Side-chain substitutions in a minibinder against a PIN domain protein

The starting design is a 94-residue helical minibinder that finds no reliable placement on its target, a PIN domain-containing protein from the Terrabacteria group. Every structure and binding outcome here is predicted by computation rather than measured.

Target sequence: MTKIILLDSTPVGLIINPKANLLAKKCQEWFKTLFERGYDVILSEIVDYEIRRELLRANKLSGIRKLNQLKYELIYLPITTEVMLKAAELWAEVRKKGKPTADNKALDGDVILTAQAVLLQENDYEIIIVTSNIKHFSMFVDAREWKNV

Starting design: SENELIKEIFDILPVDLTEEEKRRLALLLRLYFGIALNVSDSQFKGVLENLFRFIYQYAKKLADEYPDKNIDINKTFNKIAKKLKDFLEEKRKQ

Backbone model:
Amino acid sequence: MTKIILLDSTPVGLIINPKANLLAKKCQEWFKTLFERGYDVILSEIVDYEIRRELLRANKLSGIRKLNQLKYELIYLPITTEVMLKAAELWAEVRKKGKPTADNKALDGDVILTAQAVLLQENDYEIIIVTSNIKHFSMFVDAREWKNV
Amino acid sequence: SENELIKEIFDILPVDLTEEEKRRLALLLRLYFGIALNVSDSQFKGVLENLFRFIYQYAKKLADEYPDKNIDINKTFNKIAKKLKDFLEEKRKQ
């Protein structure tokens, strides 16, 4: 049985970092093991957007090329209307419970990524979100730091 | 239907997949179908290219794993890719 990994922006940033420190190198080695270990890995459009806008702002063309290569290598999951409608529901739910994941005026990438994961789970896929901010996702989805996958 | 197409793909592959291999391939194909049927026309070309890269890599993996079968990677890819393209384009018209 194949579990599907959705990568949050932090592990993607480590994976594509061309001047990797020790942590990024360890994450890159971890990433290379996933296919043979039976995982399939998704790059979500919201994560692509979050990383890409910062790379563009900072004029980091080598980072853009690495992100484009990652997009080619992984299953790329676009944002759809269904995703955004679900994200709005989740956004409201976390605030009713006093557990917001972003400022009220900000684009909440975490609820959008969570919505993509929840919709996949509703279609019987087994999902793990790999993230450094486990508490932002764990209400709805199996969330783990990459070191624990 | 999607299930009929997936079965046809299994029949095109020049090896008998294990039940686990069938399950894994079917799961990934259904993921691509869901994406391809829910994106705009401008995004569809990119999704289809990703799906074709996946199929080609899968055919190549089989050829590497079963060298004694002399698998024709391009023929396998072309058969499957044509069926996928025809199916997805037909479904998107609906």

Each step modifies the incumbent, the best design so far, and is compared with it. Substitutions carry forward only when they produce a new incumbent. Residues belong to the binder unless marked as the target's.

Step 1 makes I35→K in helix 2, where I35 has no dependable contacts. Predicted binding is reduced. The variant also lacks a settled pose, so contacts cannot explain the difference.

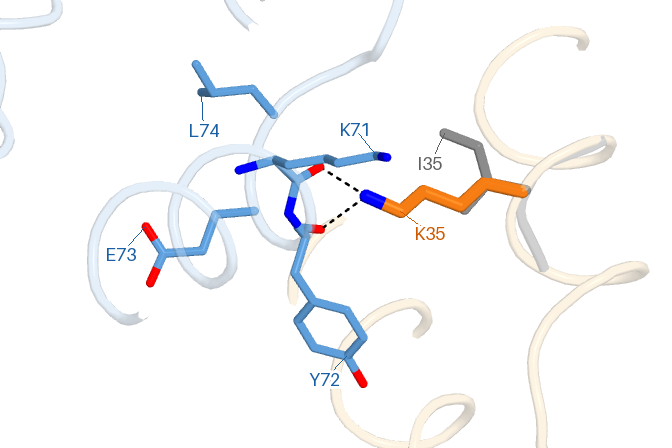
I35→K near target K71, Y72, E73 and L74, with the old binder overlaid on the new pose (old side chain gray, new orange, target blue). In every panel, a dashed line is a polar contact in that particular model; only those that persist from model to model count as bonds in the text.

Step 2 makes R53→S in helix 3, where R53 likewise has no assignable partner. Predicted binding is greatly improved, and this becomes the incumbent. The binder now docks, with S53 resting against target Y72 and hydrogen bonding to its backbone. A small polar residue probably allows a close approach that the long arginine obstructs.

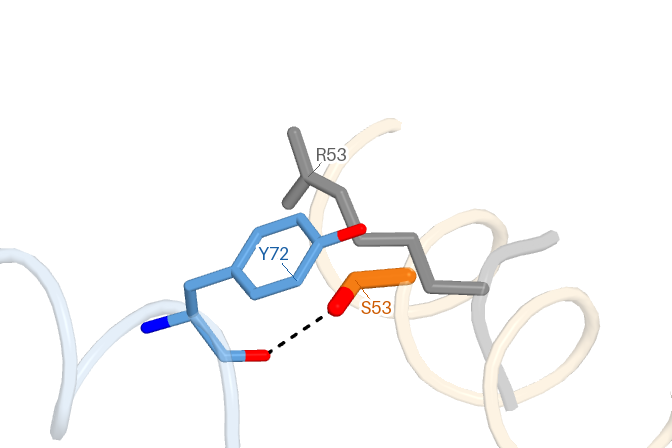
R53→S beside target Y72.

Step 3 pairs L27→F in helix 2 with N50→H in helix 3. L27 touches target Y125, while N50 lies against target Y76 and hydrogen bonds to the backbone of target K71, L74 and Y76. The pair sharply reduces predicted binding. The pose becomes uncertain, plausibly because histidine cannot reproduce the amide's hydrogen bonds, though neither substitution is tested alone.

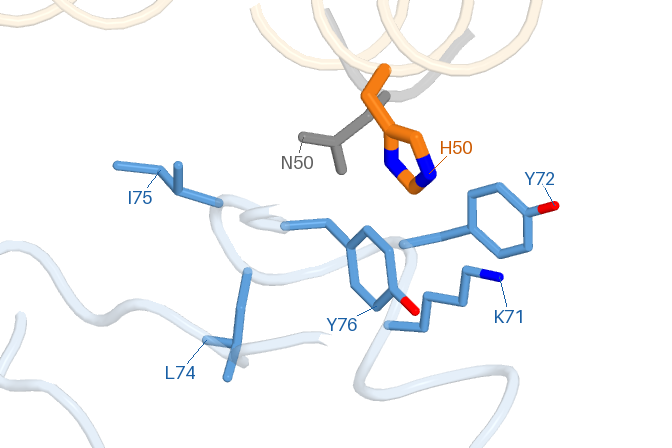
N50→H with target K71, L74 and Y76.

Step 4 tries G34→F in helix 2, where glycine makes no lasting contact. Predicted binding is essentially unchanged. The ring reaches target L120 and N123, but that added packing seems to count for little in this design.

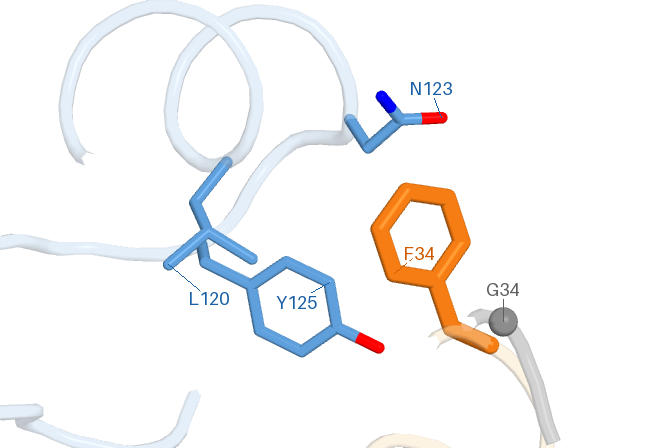
G34→F with target L120, N123 and Y125.

Step 5 makes L28→R in helix 2, replacing a leucine that leans on target D40. Predicted binding is greatly reduced. Although arginine could pair with aspartate, no reliable pose remains to show what goes amiss.

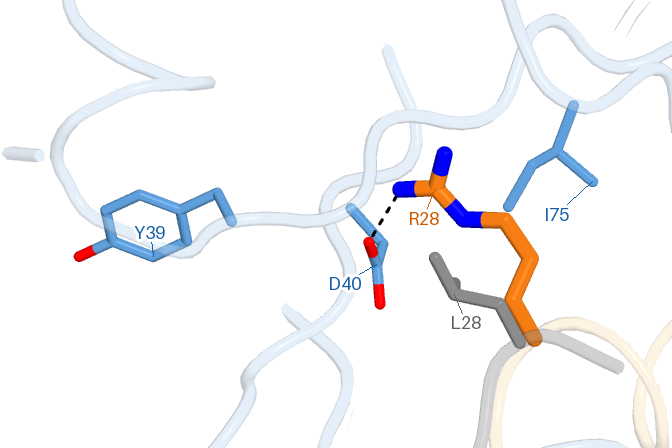
L28→R near target Y39, D40 and I75.

Step 6 reverses a charge with D64→K, at a helix 3 position with no regular target partner. This leaves predicted binding about the same. K64 also stays clear of the target, which probably explains the indifference.

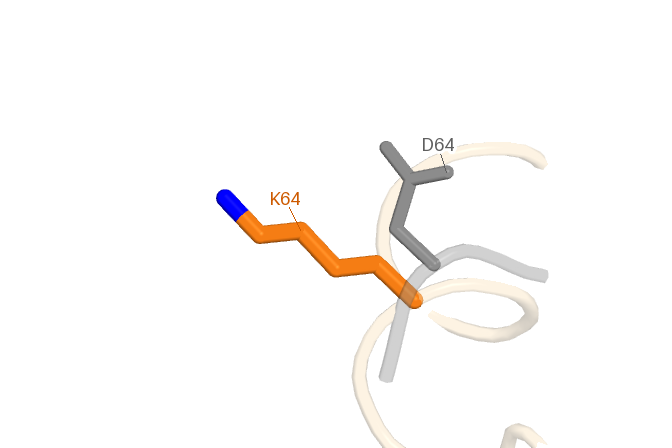
D64→K, with no target residue close enough to draw.

Step 7 combines L27→D and G34→F. L27 contacts target Y125, and G34 has no consistent partner. Predicted binding is improved, and both enter the incumbent. D27 hydrogen bonds to target T2, and F34 covers target L120, N123 and Y125. Nearby, R24 gains a bond to the backbone of target F35, L28 meets target I75, and L31 meets target I4. L31 loses a backbone hydrogen bond with target Y125, and I35 leaves target P78. Since G34→F alone is neutral, D27 appears to help reseat helix 2, by itself or together with F34.

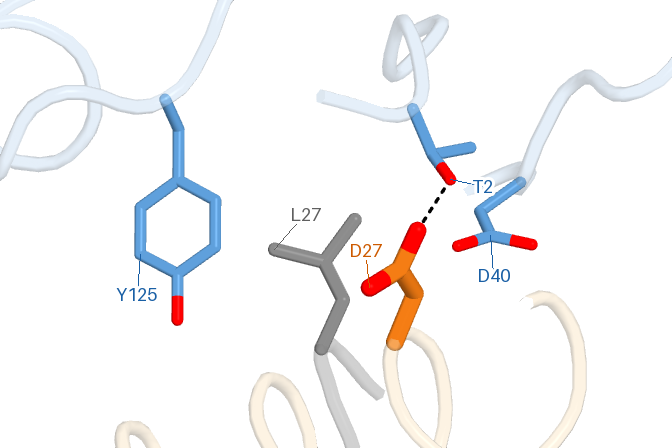
L27→D with target T2, D40 and Y125.

Step 8 makes R24→T in helix 2. R24 hydrogen bonds to the backbone of target F35 and Y39, touches target G38 and forms a salt bridge with target D40. A large reduction in predicted binding follows. T24 keeps none of these contacts, presumably being too short to span the gap.

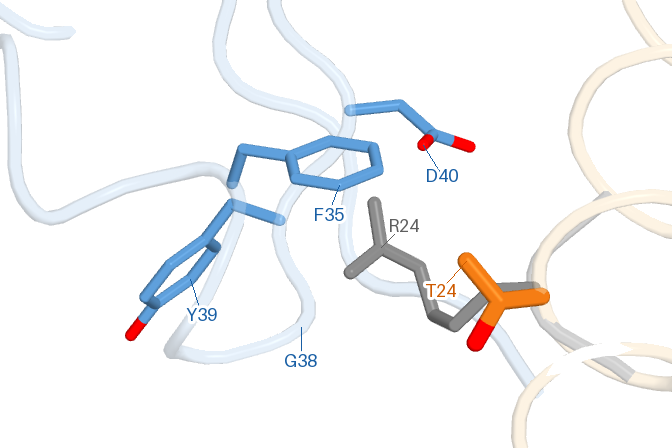
R24→T with target F35, G38, Y39 and D40.

Step 9 joins R24→Q with F34→H, changing that same arginine and the ring on target L120, N123 and Y125. Predicted binding is reduced. Q24 only grazes target G38, while H34 keeps target N123 and Y125 but loses L120. The missing arginine bonds, the more polar ring, or both could be responsible.

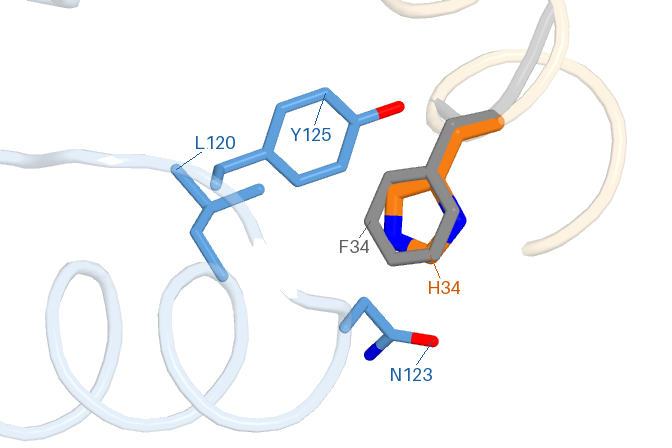
F34→H with target L120, N123 and Y125.

Step 10 applies R24→E, reversing the charge that pairs with target D40. The substitution reduces predicted binding. E24 holds no stable contact, consistent with an acid being unable to donate arginine's hydrogen bonds or pair with aspartate. The contacts do not explain why it costs less than threonine.

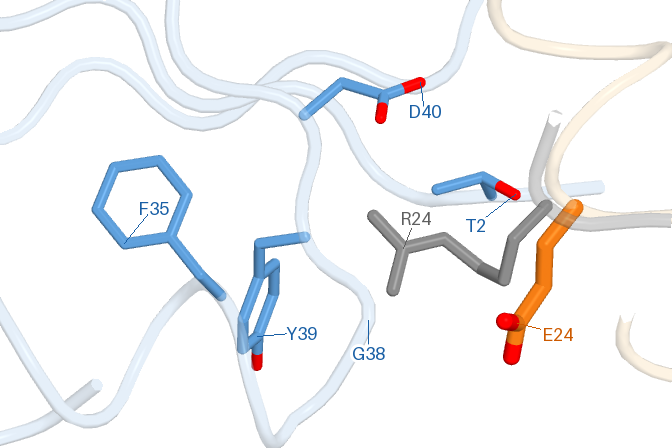
R24→E with target F35, G38, Y39 and D40.

Step 11 enlarges two side chains with F34→W and V39→I. F34 sits on target L120, N123 and Y125, and V39, in the loop after helix 2, on target P78. Together they reduce predicted binding. W34 gains a hydrogen bond to target N123 but loses target Y125, while I39 still touches target P78. The extra bulk may fit less well at either site.

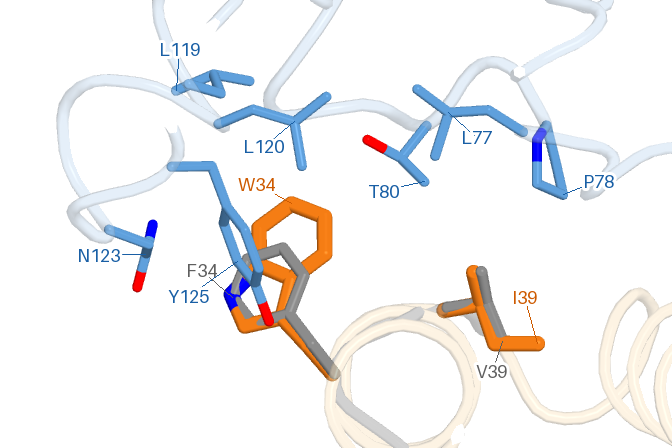
F34→W and V39→I with target P78, L120, N123 and Y125.

Step 12 makes Q43→Y in helix 3, where glutamine hydrogen bonds to the backbone of target I79. Predicted binding is strongly reduced. Y43 retains such a bond and lies against target P78, but V39 and V47 both lose that proline. The ring seems to displace the valines' packing.

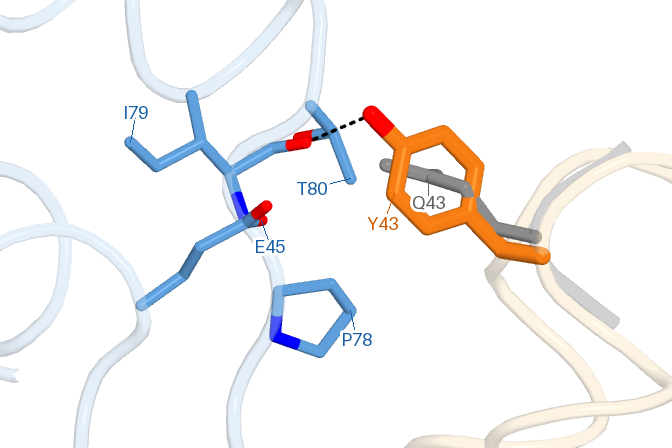
Q43→Y with target E45, P78, I79 and T80.

Step 13 returns to L28→R, with L28 now touching target D40 and I75. Predicted binding is improved, making this the incumbent. R28 keeps both contacts and adds a salt bridge to target D40 and a hydrogen bond to the backbone of target E73. R24 gives up its own bridge to that aspartate, and Q57 gains packing against target Y72. The incumbent of step 5 lacks D27 and F34, so these residues probably position the helix where arginine can be accommodated.

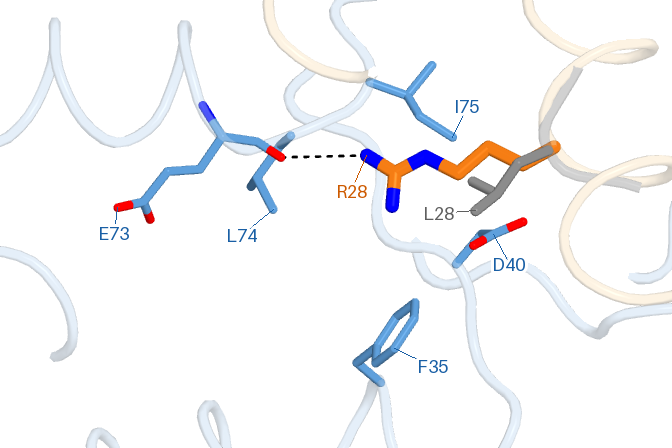
L28→R with target D40, E73 and I75.

Step 14 introduces K75→E in helix 4, where the binder's lysine has no persistent target contact. Predicted binding is effectively unchanged. E75 makes none either, so charge here appears to matter little.

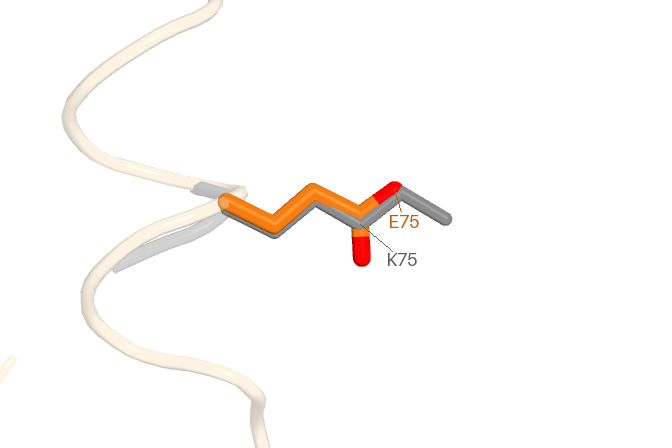
K75→E, with no target residue within drawing range.

Step 15 tries Y56→W in helix 3, where tyrosine just brushes target Y72. There is no appreciable change in predicted binding. Tryptophan makes the same glancing contact, suggesting a peripheral position where a larger ring adds little.

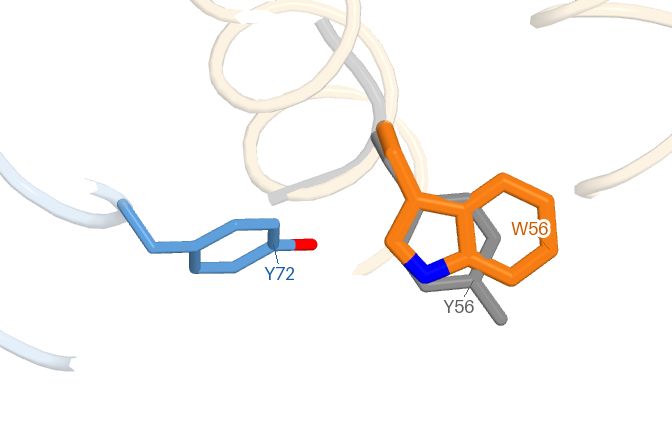
Y56→W beside target Y72.

Step 16 makes F34→Y, adding a hydroxyl to the ring against target L120, N123 and Y125. Predicted binding holds about level, so F34 stays. Y34 hydrogen bonds to target N123 but loses target Y125, and Q57 loses its packing with target Y72. The gain and losses may roughly cancel.

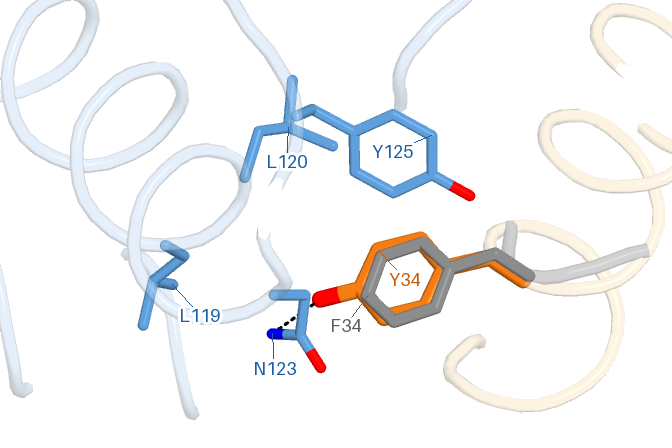
F34→Y with target L120, N123 and Y125.

Step 17 makes Y32→E in helix 2, where tyrosine rests on target I75. Predicted binding is heavily reduced. E32 still touches that isoleucine, but R28 loses target D40 and R24 leaves target G38. New contacts, from R24 to the backbone of target E36 and from N50 to target Y72, do not compensate. A carboxylate probably suits this nonpolar spot poorly and may draw R28 away from its partner.

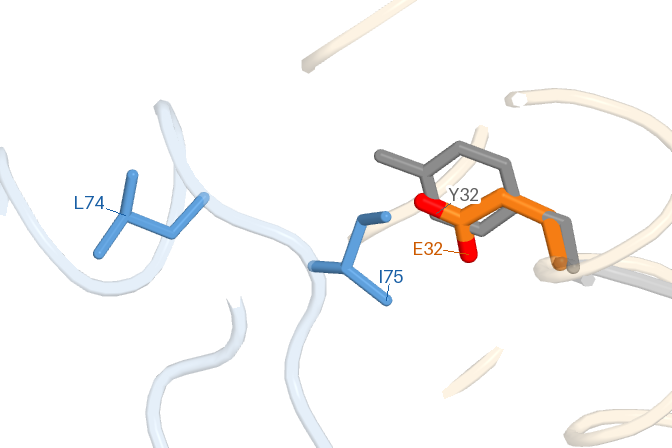
Y32→E with target L74 and I75.

Step 18 combines R24→Y and R28→E. R24 contacts target F35 and G38, and R28 contacts target D40, E73 and I75. Predicted binding is greatly reduced. Y24 finds no steady partner, and E28 places a negative charge near target D40. L31 now touches that aspartate, while R23 and D27 lose contacts with target T2. Repulsion and lost hydrogen bonds are likely causes, but the two substitutions cannot be separated.

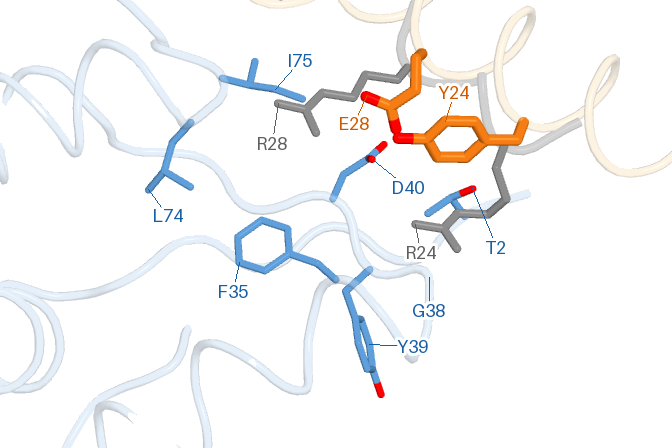
R24→Y and R28→E with target F35, G38, D40 and I75.

The best design overall is the incumbent from step 13, carrying L27→D, L28→R, G34→F and R53→S. Its predicted binding is greatly improved over the start, and its interface is modelled with confidence.

Final design: SENELIKEIFDILPVDLTEEEKRRLADRLRLYFFIALNVSDSQFKGVLENLFSFIYQYAKKLADEYPDKNIDINKTFNKIAKKLKDFLEEKRKQ

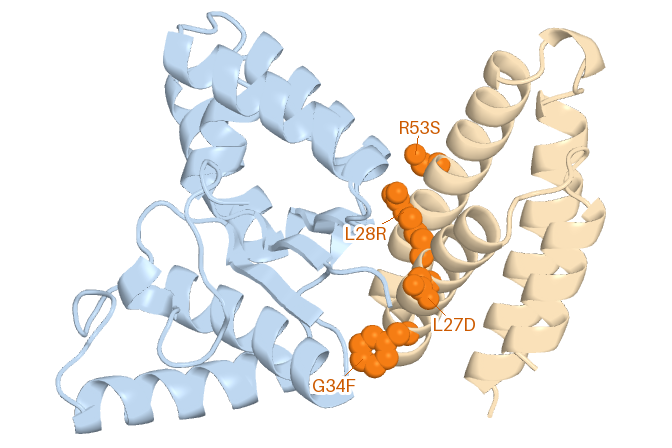
The whole final complex, with the target pale blue, the binder pale orange and the side chains that differ from the start as orange spheres.

The predictions favor a binder that hydrogen bonds to this target's exposed backbone and covers the nonpolar patches beside it. On helix 3, that means a small serine at 53 against target Y72, and the amides N50 and Q43 reaching the backbone of target K71, L74, Y76 and I79. On helix 2, they favor arginine at 24 for the backbone of target F35, aspartate at 27 for target T2 and, with D27 and F34 present, arginine at 28 for target D40. Packing comes from Y32 on target I75, phenylalanine or tyrosine at 34 on target L120, and L31, I35, V39 and V47 across target I4, L77 and P78.

The predictions disfavor replacing R24, placing an acid at 32 or probably at 28, and putting tyrosine at 43 or arginine at 53. Charge reversals at binder positions 64 and 75, and a larger ring at 56, make little predicted difference.